Editing a nanobody against a Clostridium peptidase A2 domain-containing protein

A surface that mixes exposed strand backbone, hydrophobic side chains and acidic groups poses a chemical problem: a binder must cover the greasy parts without leaving polar groups cut off from both water and hydrogen-bond partners. The site considered here, on a peptidase A2 domain-containing protein from Clostridium, is such a surface. All structures and binding effects below come from computation, and none is an experimental result.

Target sequence: MINLRYQHKLLFCSLNLTIDNQLLHLENVLLDTGSATTLINSDYIHFDGNEELVNVHGVGGYESVLMKPFRSISINDSTVHDVLLCVGEMDYGIHIDLLIGLDLLKTLNADISIKNMCLEFSNY

Starting nanobody: EVQLVESGGGLVQPGGSLTLSCAASGFTFSRAFMAWYRQAPGKKRELVAGIRTSGSTNYMDSVKGRFTISRDNAKNSVYLQMNSLRAEDTAVYYCAALDATDTNQQYWGQGTLVTVSS

Folding the sequences together gives this model.
């Protein structure tokens, strides 16, 4: 169970991300069901040349970002394989470490409760 | 009609320098994410450097500290300064653009050859 916070009229949470064998403690994770794709702040990413340019549409309109493949990532105790993440500055006037979009929410089989202000992944 | 025209490629010795240029037309340059890609024979195309409309940059780790991407919105141009060149930098270098006001349509130049050889 992950507690959601209502901040700036948006839903945020804290979680642990393991990426490139590095554990990150992320405090500013935006839950965004209006985004088809998940975005990570470029501060956390090394570039190996396999990245592609894409436009994403979501919070704040269109944004041009890099897309990077990962063999696996872990969100808390859940591991996801063969993941494509978009990489952006995520400068929306507030700091965002990770924006969780529908792609990752579907893969993690997420339950979102606005009533209880929590997020659960059922494939732990 | 969108055009991206690269120039500045050539033969250079290891440790040398080159500046690549890309002149752009046919789209709103100041709102485009601009990038340099390269492709060596028999290898996959790889992203070398990108520069956002904000001016923020990203570099492939193997070129970080040696290459610098820049843009001049008044001249509709993007540049790649390449220093401390190595044999593995030999490739055709392509200018690429992504316009954030349209679909995911990317634009590509014809490429300019860089050869790093003794």
């Amino acid at each position: 169970m992950i507690n959601l916070r209502y901040q700036h009229k948006l839903l945020f949470c804290s979680l642990n991300l393991t990426i490139d064998n590095q554990l990150l403690h992320l405090e500013n994770v935006l839950l965004d069901t209006g985004s088809a794709t998940t975005l990570i702040n470029s501060d956390y990413i090394h570039f190996d040349g396999n990245e592609e340019l894409v436009n994403v549409h979501g919070v704040g309109g269109y944004e041009s970002v890099l897309m990077k493949p990962f063999r696996s990532i872990s969100i808390n105790d859940s591991t996801v394989h063969d993941v494509l993440l978009c990489v952006g500055e995520m400068d929306y006037g507030i700091h965002i470490d990770l924006l969780i979009g529908l792609d990752l929410l579907k893969t993690l089989n997420a339950d979102i409760s606005i009533k209880n202000m929590c997020l659960e992944f059922s494939n732990y | 009609e969108v055009q991206l025209v690269e120039s500045g490629g050539g033969l250079v010795q290891p440790g040398g320098s080159l500046t690549l240029s890309c002149a752009a037309s046919g789209f709103t340059f100041s709102r485009a994410f601009m990038a340099w890609y390269r492709q060596a024979p028999g290898k996959k195309r790889e992203l070398v450097a990108g520069i956002r409309t904000s001016g923020s940059t990203n570099y492939m780790d193997s070129v970080k500290g040696r290459f610098t991407i820049s843009r001049d919105n008044a001249k509709n141009s993007v540049y790649l300064q390449m220093n401390s060149l190595r044999a593995e930098d030999t490739a055709v270098y392509y200018c690429a653009a992504l316009d954030a006001t349209d679909t995911n349509q990317q634009y590509w130049g014809q490429g300019t050859l860089v050869t790093v050889s003794s």

Numbering runs sequentially along each chain and follows no antibody scheme. At the start, the binder's Phe33 in CDR1 rests on a mostly hydrophobic patch formed by target Leu53, Ser64, Val65 and Leu66. CDR2 gathers around target Glu89, CDR3 follows the target strand from Leu53 to Asn55, and the framework meets the target loop around Gly49. This design is the first running best.

The first candidate combines p.Phe33Val, p.Ser56Thr in CDR2 and p.Leu98Gln in CDR3, and is predicted to be harmful. The smaller valine no longer reaches target Val65 or Leu66, while threonine keeps serine's hydrogen bond to target Glu89. Glutamine trades contact with target Val54 for Ser64, and CDR3 loses backbone hydrogen bonds to target Asn55. Poorer hydrophobic coverage is a plausible cause, though no single edit can be blamed.

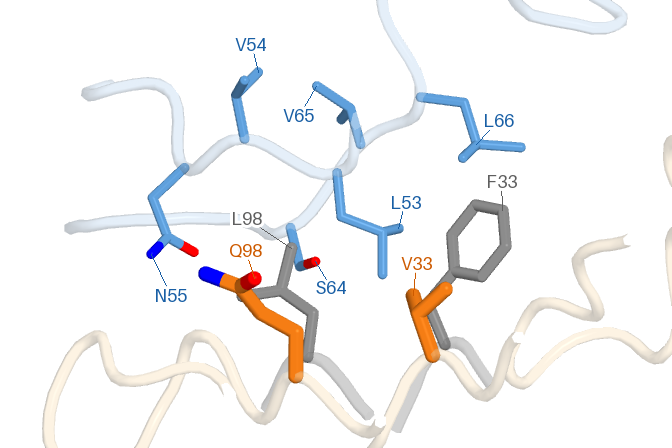
Edits p.Leu98Gln and p.Phe33Val, with old side chains in gray, new ones in orange, and target residues including Leu53, Val54 and Val65 in blue. Only one of the repeated predictions is pictured each time, with dashes for its possible hydrogen bonds; the text follows the consensus of the predictions, so the two can differ.

In CDR2, p.Arg52Lys is predicted to be harmless but brings no gain. Lysine still lies against target Glu89 but lacks arginine's hydrogen bond to the backbone of target Val87, which suggests that this bond matters little here. The starting design remains the running best.

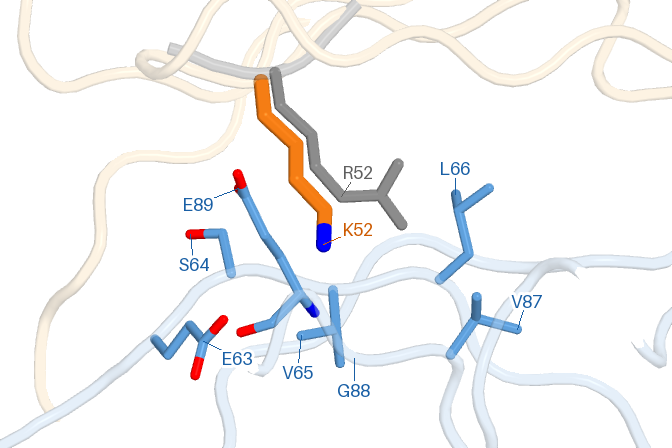
Edit p.Arg52Lys near target Val87, Gly88 and Glu89.

Together, p.Phe33Leu, p.Ser56Lys and the CDR3 edit p.Asn104Gln are strongly favored by the calculation. Leucine keeps contact with target Leu53, Ser64 and Val65 but leaves Leu66. Where serine bonded to the side chain of target Glu89, lysine reaches its backbone and also target Ser42, bringing positive charge to an acidic neighborhood. Glutamine retains the hydrogen bond to the backbone of target Asn55 and adds packing against that residue. Elsewhere, binder Tyr37 and Leu98 gain hydrogen bonds to target Glu51 and Ser64, respectively. This comparison cannot divide the credit, and all three edits enter the running best.

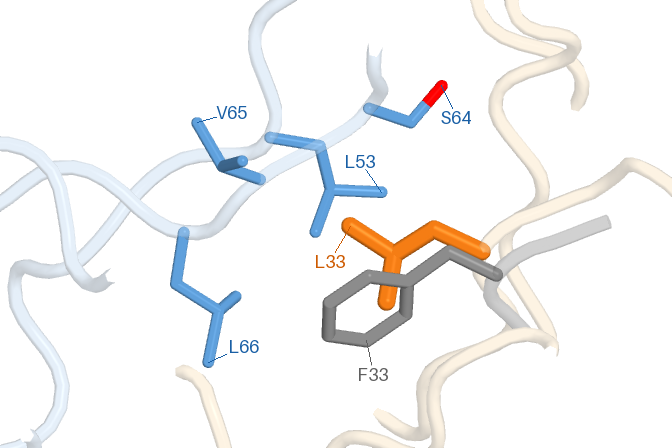
Edit p.Phe33Leu against target Leu53, Ser64, Val65 and Leu66.

The pair p.Leu33Gln and p.Leu98His is predicted to be very harmful. Both leucines touch target Leu53 and Ser64 in the running best, but the candidate cannot be placed reliably on the target, so its contacts are unknown. Polar replacements probably suit this greasy patch poorly, and both are dropped.

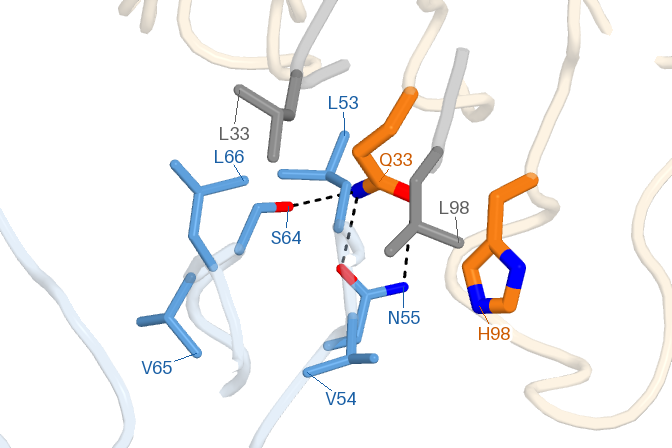
Edits p.Leu33Gln and p.Leu98His with target Leu53 to Asn55 and Ser64 to Leu66.

A candidate carrying p.Leu98Val and p.Gln104Asn is strongly disfavored and is set aside. Leucine spans target Leu53, Val54, Asn55 and Ser64, whereas valine touches only Leu53 and loses the backbone hydrogen bond to Ser64. Asparagine bonds to the side chain of target Asn55 instead of its backbone and gives up the packing there. Each edit removes a methylene group, so CDR3 may simply lack the reach to sit closely along the strand.

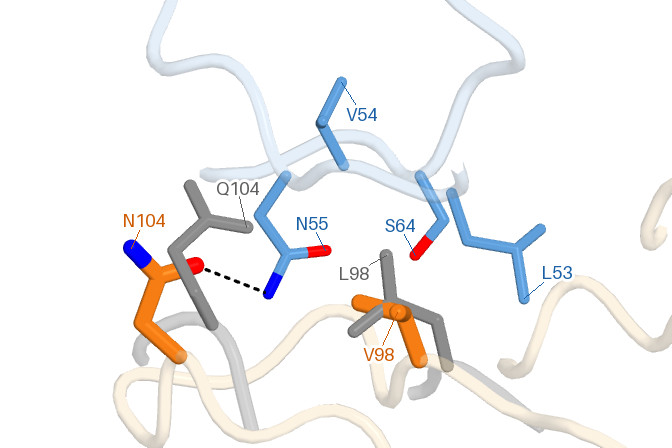
Edits p.Leu98Val and p.Gln104Asn beside target Leu53, Val54, Asn55 and Ser64.

Combining p.Asn58Gln in CDR2 with p.Ala97Gly and p.Leu98Phe in CDR3 is predicted to do great harm. In the running best, binder Asn58 lies against target Phe47 and Leu66, and binder Ala97 only grazes target Leu53. No trustworthy arrangement emerges for the edited complex. The phenyl ring might crowd leucine's place on the strand, or glycine might loosen the loop, but there are no contacts to test either idea. None of the edits is kept.

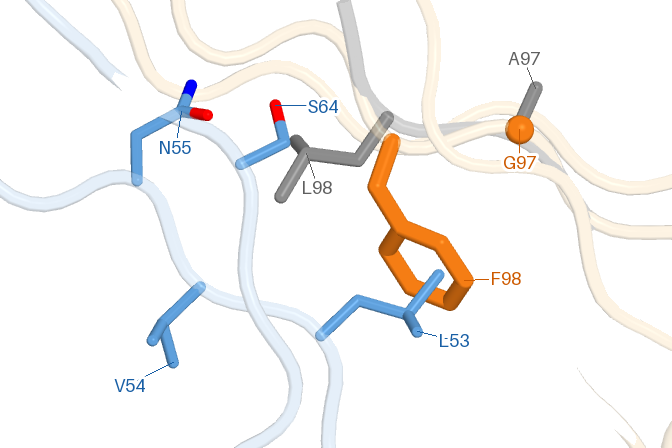
Edits p.Leu98Phe and p.Ala97Gly, laid onto the earlier design's pose, near target Leu53, Val54, Asn55 and Ser64.

The reversion p.Leu33Phe, made alone, is disfavored by the calculation. The ring adds target Leu66 to leucine's contacts, but binder Ala35, Arg52 and Ala100 lose their packing against target Leu53, Val87 and Glu63, respectively. This isolates a predicted benefit of leucine, which stays. The bulkier ring may gain its own contact at the price of a poorer fit around it.

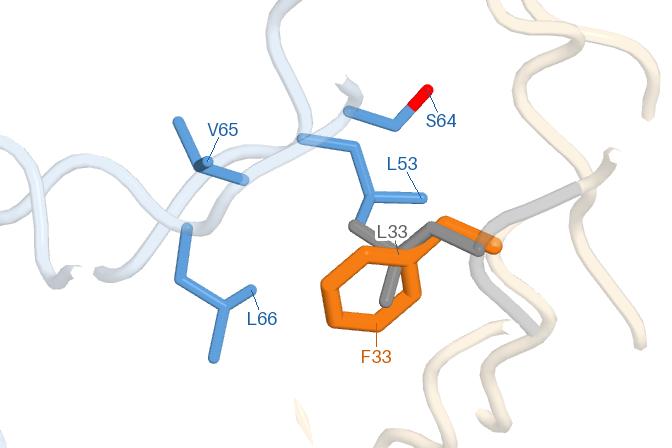
Edit p.Leu33Phe facing target Leu53, Ser64, Val65 and Leu66.

Pairing p.Arg52Tyr with the CDR3 edit p.Asp99Glu is predicted to be helpful. Tyrosine preserves arginine's contact with target Glu89 and its hydrogen bond to the backbone of target Val87. It also settles against target Val65 and Leu66 and bonds to the latter's backbone. Glutamate keeps the same backbone hydrogen bond to target Asn55 that aspartate makes. The contacts point to tyrosine, whose ring and hydroxyl suit a mixed surface, but the edits are not separated. Both join the running best.

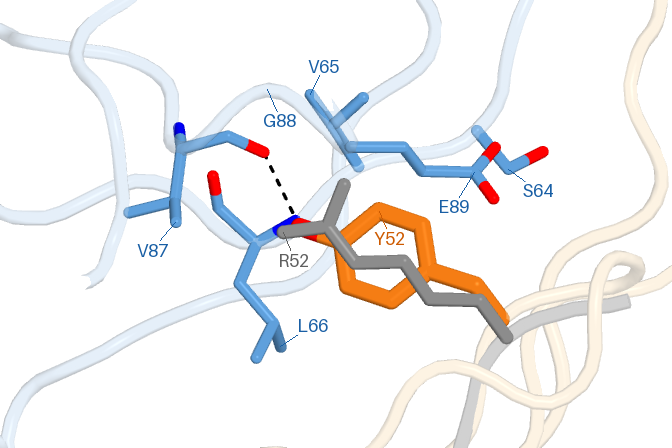
Edit p.Arg52Tyr among target Val65, Leu66, Val87 and Glu89.

The calculation is indifferent to p.Thr101Ser in CDR3. Either residue bonds to target Asn55 through its own backbone, so threonine's methyl group appears dispensable. With nothing gained, threonine stays.

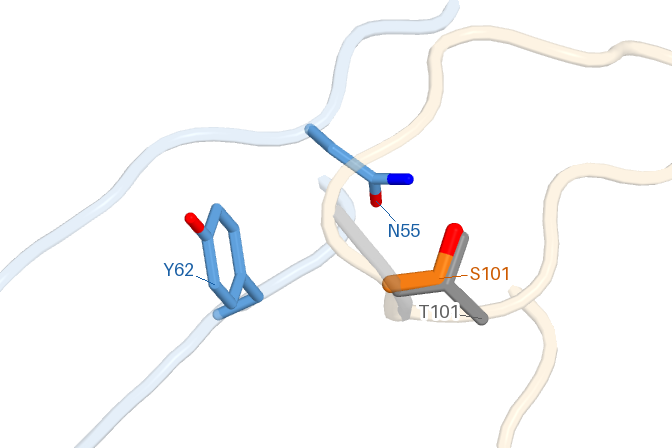
Edit p.Thr101Ser near target Asn55 and Tyr62.

The adjacent CDR2 edits p.Asn58Glu and p.Tyr59Phe come out as neutral and are not adopted. Glutamate maintains the packing against target Phe47 and Leu66 and adds a hydrogen bond to target Ser42, while either aromatic residue only brushes Phe47. Binder Lys44 meanwhile loses a hydrogen bond to target Asn50. A new bond need not be a net gain, particularly when a charged group must shed water to form it.

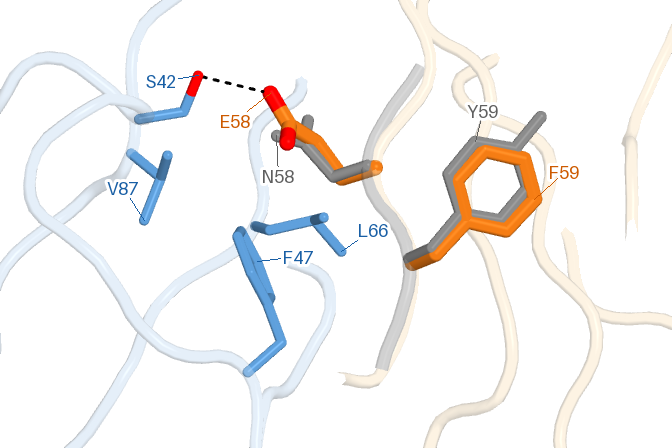
Edits p.Asn58Glu and p.Tyr59Phe with target Ser42, Phe47 and Leu66.

Back in CDR3, p.Thr103Val is predicted to be harmless, leaving the running best unchanged. The hydrogen bond to target Asn55 comes from the binder's backbone and survives the exchange of a hydroxyl for a methyl group, which probably explains the tolerance.

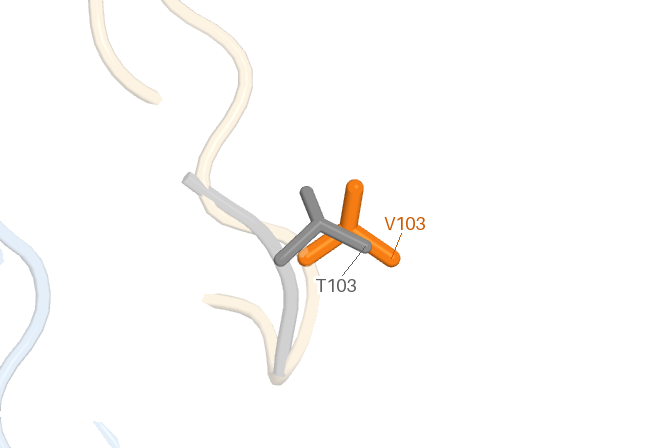
Edit p.Thr103Val, with no target residue close enough to be drawn.

The CDR3 pair p.Leu98Ile and p.Asp102Ser is neither favored nor disfavored. Isoleucine stops packing against target Ser64 but keeps the backbone hydrogen bond to it and still covers target Leu53 through Asn55. Serine rests against target Tyr62 as aspartate does, so that contact seems not to need a charge. Neither edit is carried forward.

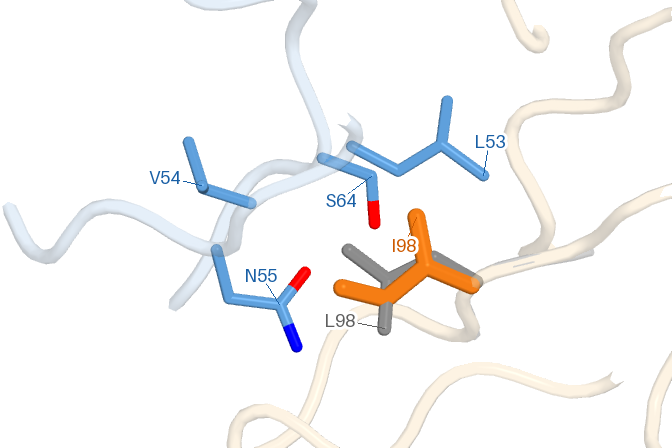
Edit p.Leu98Ile beside target Leu53, Val54, Asn55 and Ser64.

On its own, p.Leu98Ile is also predicted to be harmless, and leucine stays. Isoleucine again covers the target strand, so the serine edit was apparently not masking a penalty. Because isoleucine branches next to the backbone just as valine does, the contacts lost with valine more likely reflect size than branching.

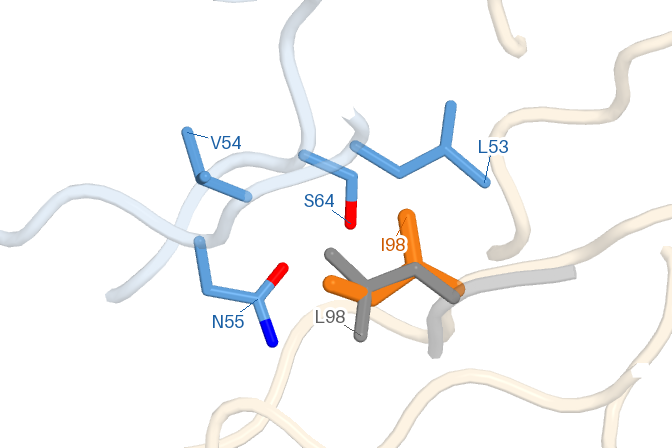
Edit p.Leu98Ile, made alone, with target Leu53, Val54, Asn55 and Ser64.

The single CDR2 edit p.Asn58Val is favored by the calculation and enters the running best. Asparagine touches target Phe47 and Leu66, while valine touches only Phe47. Its neighbors adjust: binder Tyr52 leaves target Leu66 and gains Gly88, binder Ser54 meets target Asp91, and binder Lys56 gains a hydrogen bond to target Asn41. A compact nonpolar group may suit the phenyl ring better than an amide does, or it may let CDR2 settle more comfortably.

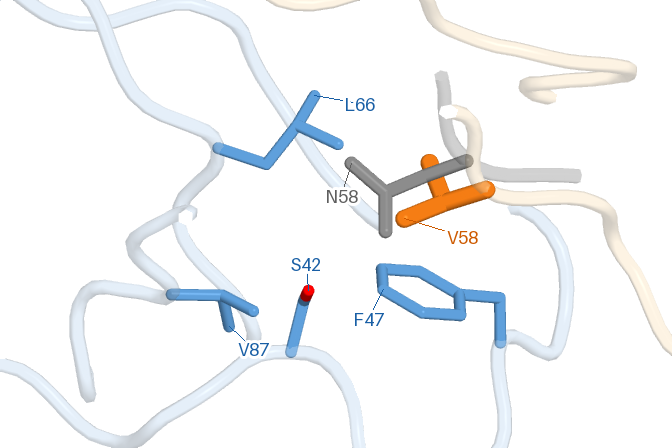
Edit p.Asn58Val near target Ser42, Phe47, Leu66 and Val87.

With p.Leu33Asp, p.Tyr52Trp and p.Thr101Asn, the candidate is strongly disfavored and is discarded. Leucine, which by now touches target Leu53, Ser64, Val65 and Leu66, gives way to an aspartate that holds only Ser64 and sits near the like charge of target Glu89. Tryptophan loses tyrosine's contact with target Val65 and its bond to Val87, instead touching target Ser42 and bonding to the backbone of Ser64. Asparagine preserves the backbone bond to target Asn55. Lost hydrophobic packing and charge repulsion are likely causes, though the larger ring may contribute.

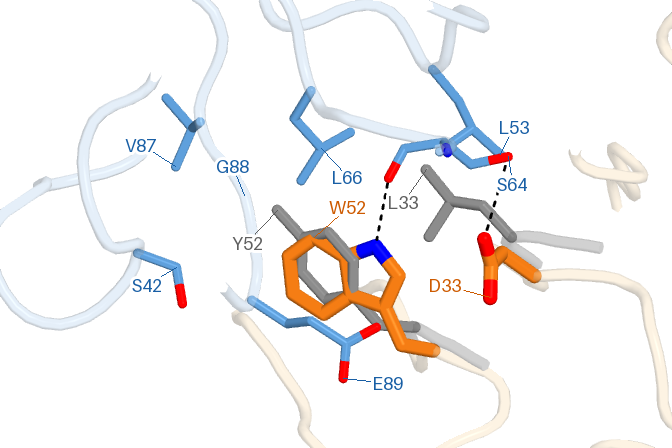
Edits p.Tyr52Trp and p.Leu33Asp among target Ser42, Leu53, Ser64, Val87 and Glu89.

The set p.Leu33Glu, p.Leu98Ile and p.Asp102Ile is predicted to be very harmful and is not kept. Glutamate retains leucine's contacts apart from target Leu66 and even bonds to the backbone of target Val65. Binder Ile98 covers the strand as before and Ile102 still meets target Tyr62, but binder Ser54 loses its backbone bond to target Glu89. Since p.Leu98Ile was harmless alone, the cost of burying a carboxylate is the leading suspect, although p.Asp102Ile is not tested separately.

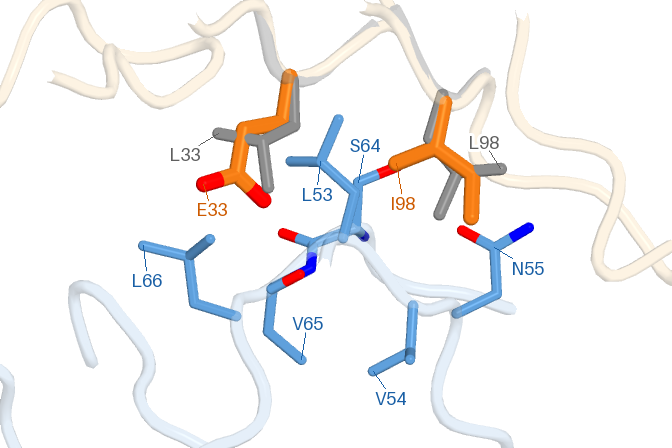
Edits p.Leu98Ile and p.Leu33Glu against target Leu53 to Asn55 and Ser64 to Leu66.

The overall best design carries p.Phe33Leu, p.Arg52Tyr, p.Ser56Lys, p.Asn58Val, p.Asp99Glu and p.Asn104Gln. It is strongly favored over the start, and its interface is modelled with confidence.

Final sequence: EVQLVESGGGLVQPGGSLTLSCAASGFTFSRALMAWYRQAPGKKRELVAGIYTSGKTVYMDSVKGRFTISRDNAKNSVYLQMNSLRAEDTAVYYCAALEATDTQQQYWGQGTLVTVSS

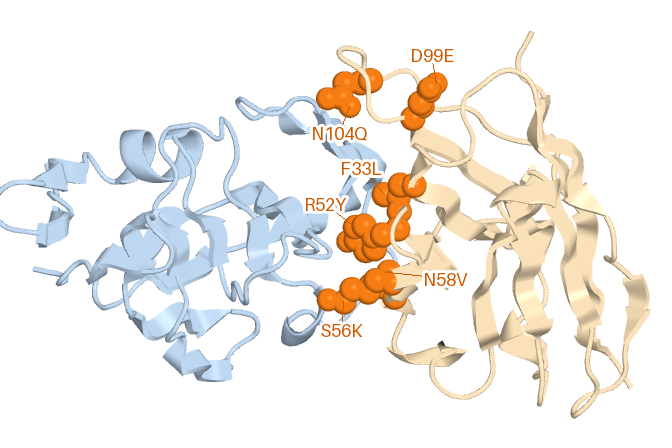
The whole final complex, with the target in pale blue, the binder in pale orange and side chains that differ from the start as orange spheres.

Against this target, the predictions favor medium-sized aliphatic side chains around target Leu53: leucine at binder position 33, and leucine or isoleucine at 98. In CDR2 they favor valine at 58, against target Phe47. They also favor designs with tyrosine at 52, between target Val65 and Glu89, and lysine at 56, which ends up bonding to target Asn41 and Ser42 and forming a salt bridge with Asp43. Those two residues, like glutamine at 104 beside target Asn55, gain their support only in combination with other edits.

Binder positions 99, 101 and 103 hold target Asn55 through the backbone, and conservative edits at 101 and 103 change little. The predictions argue against phenylalanine at 33, and every candidate that introduces a smaller, aromatic, polar or acidic side chain at 33 or 98 is disfavored, even when it forms a new hydrogen bond.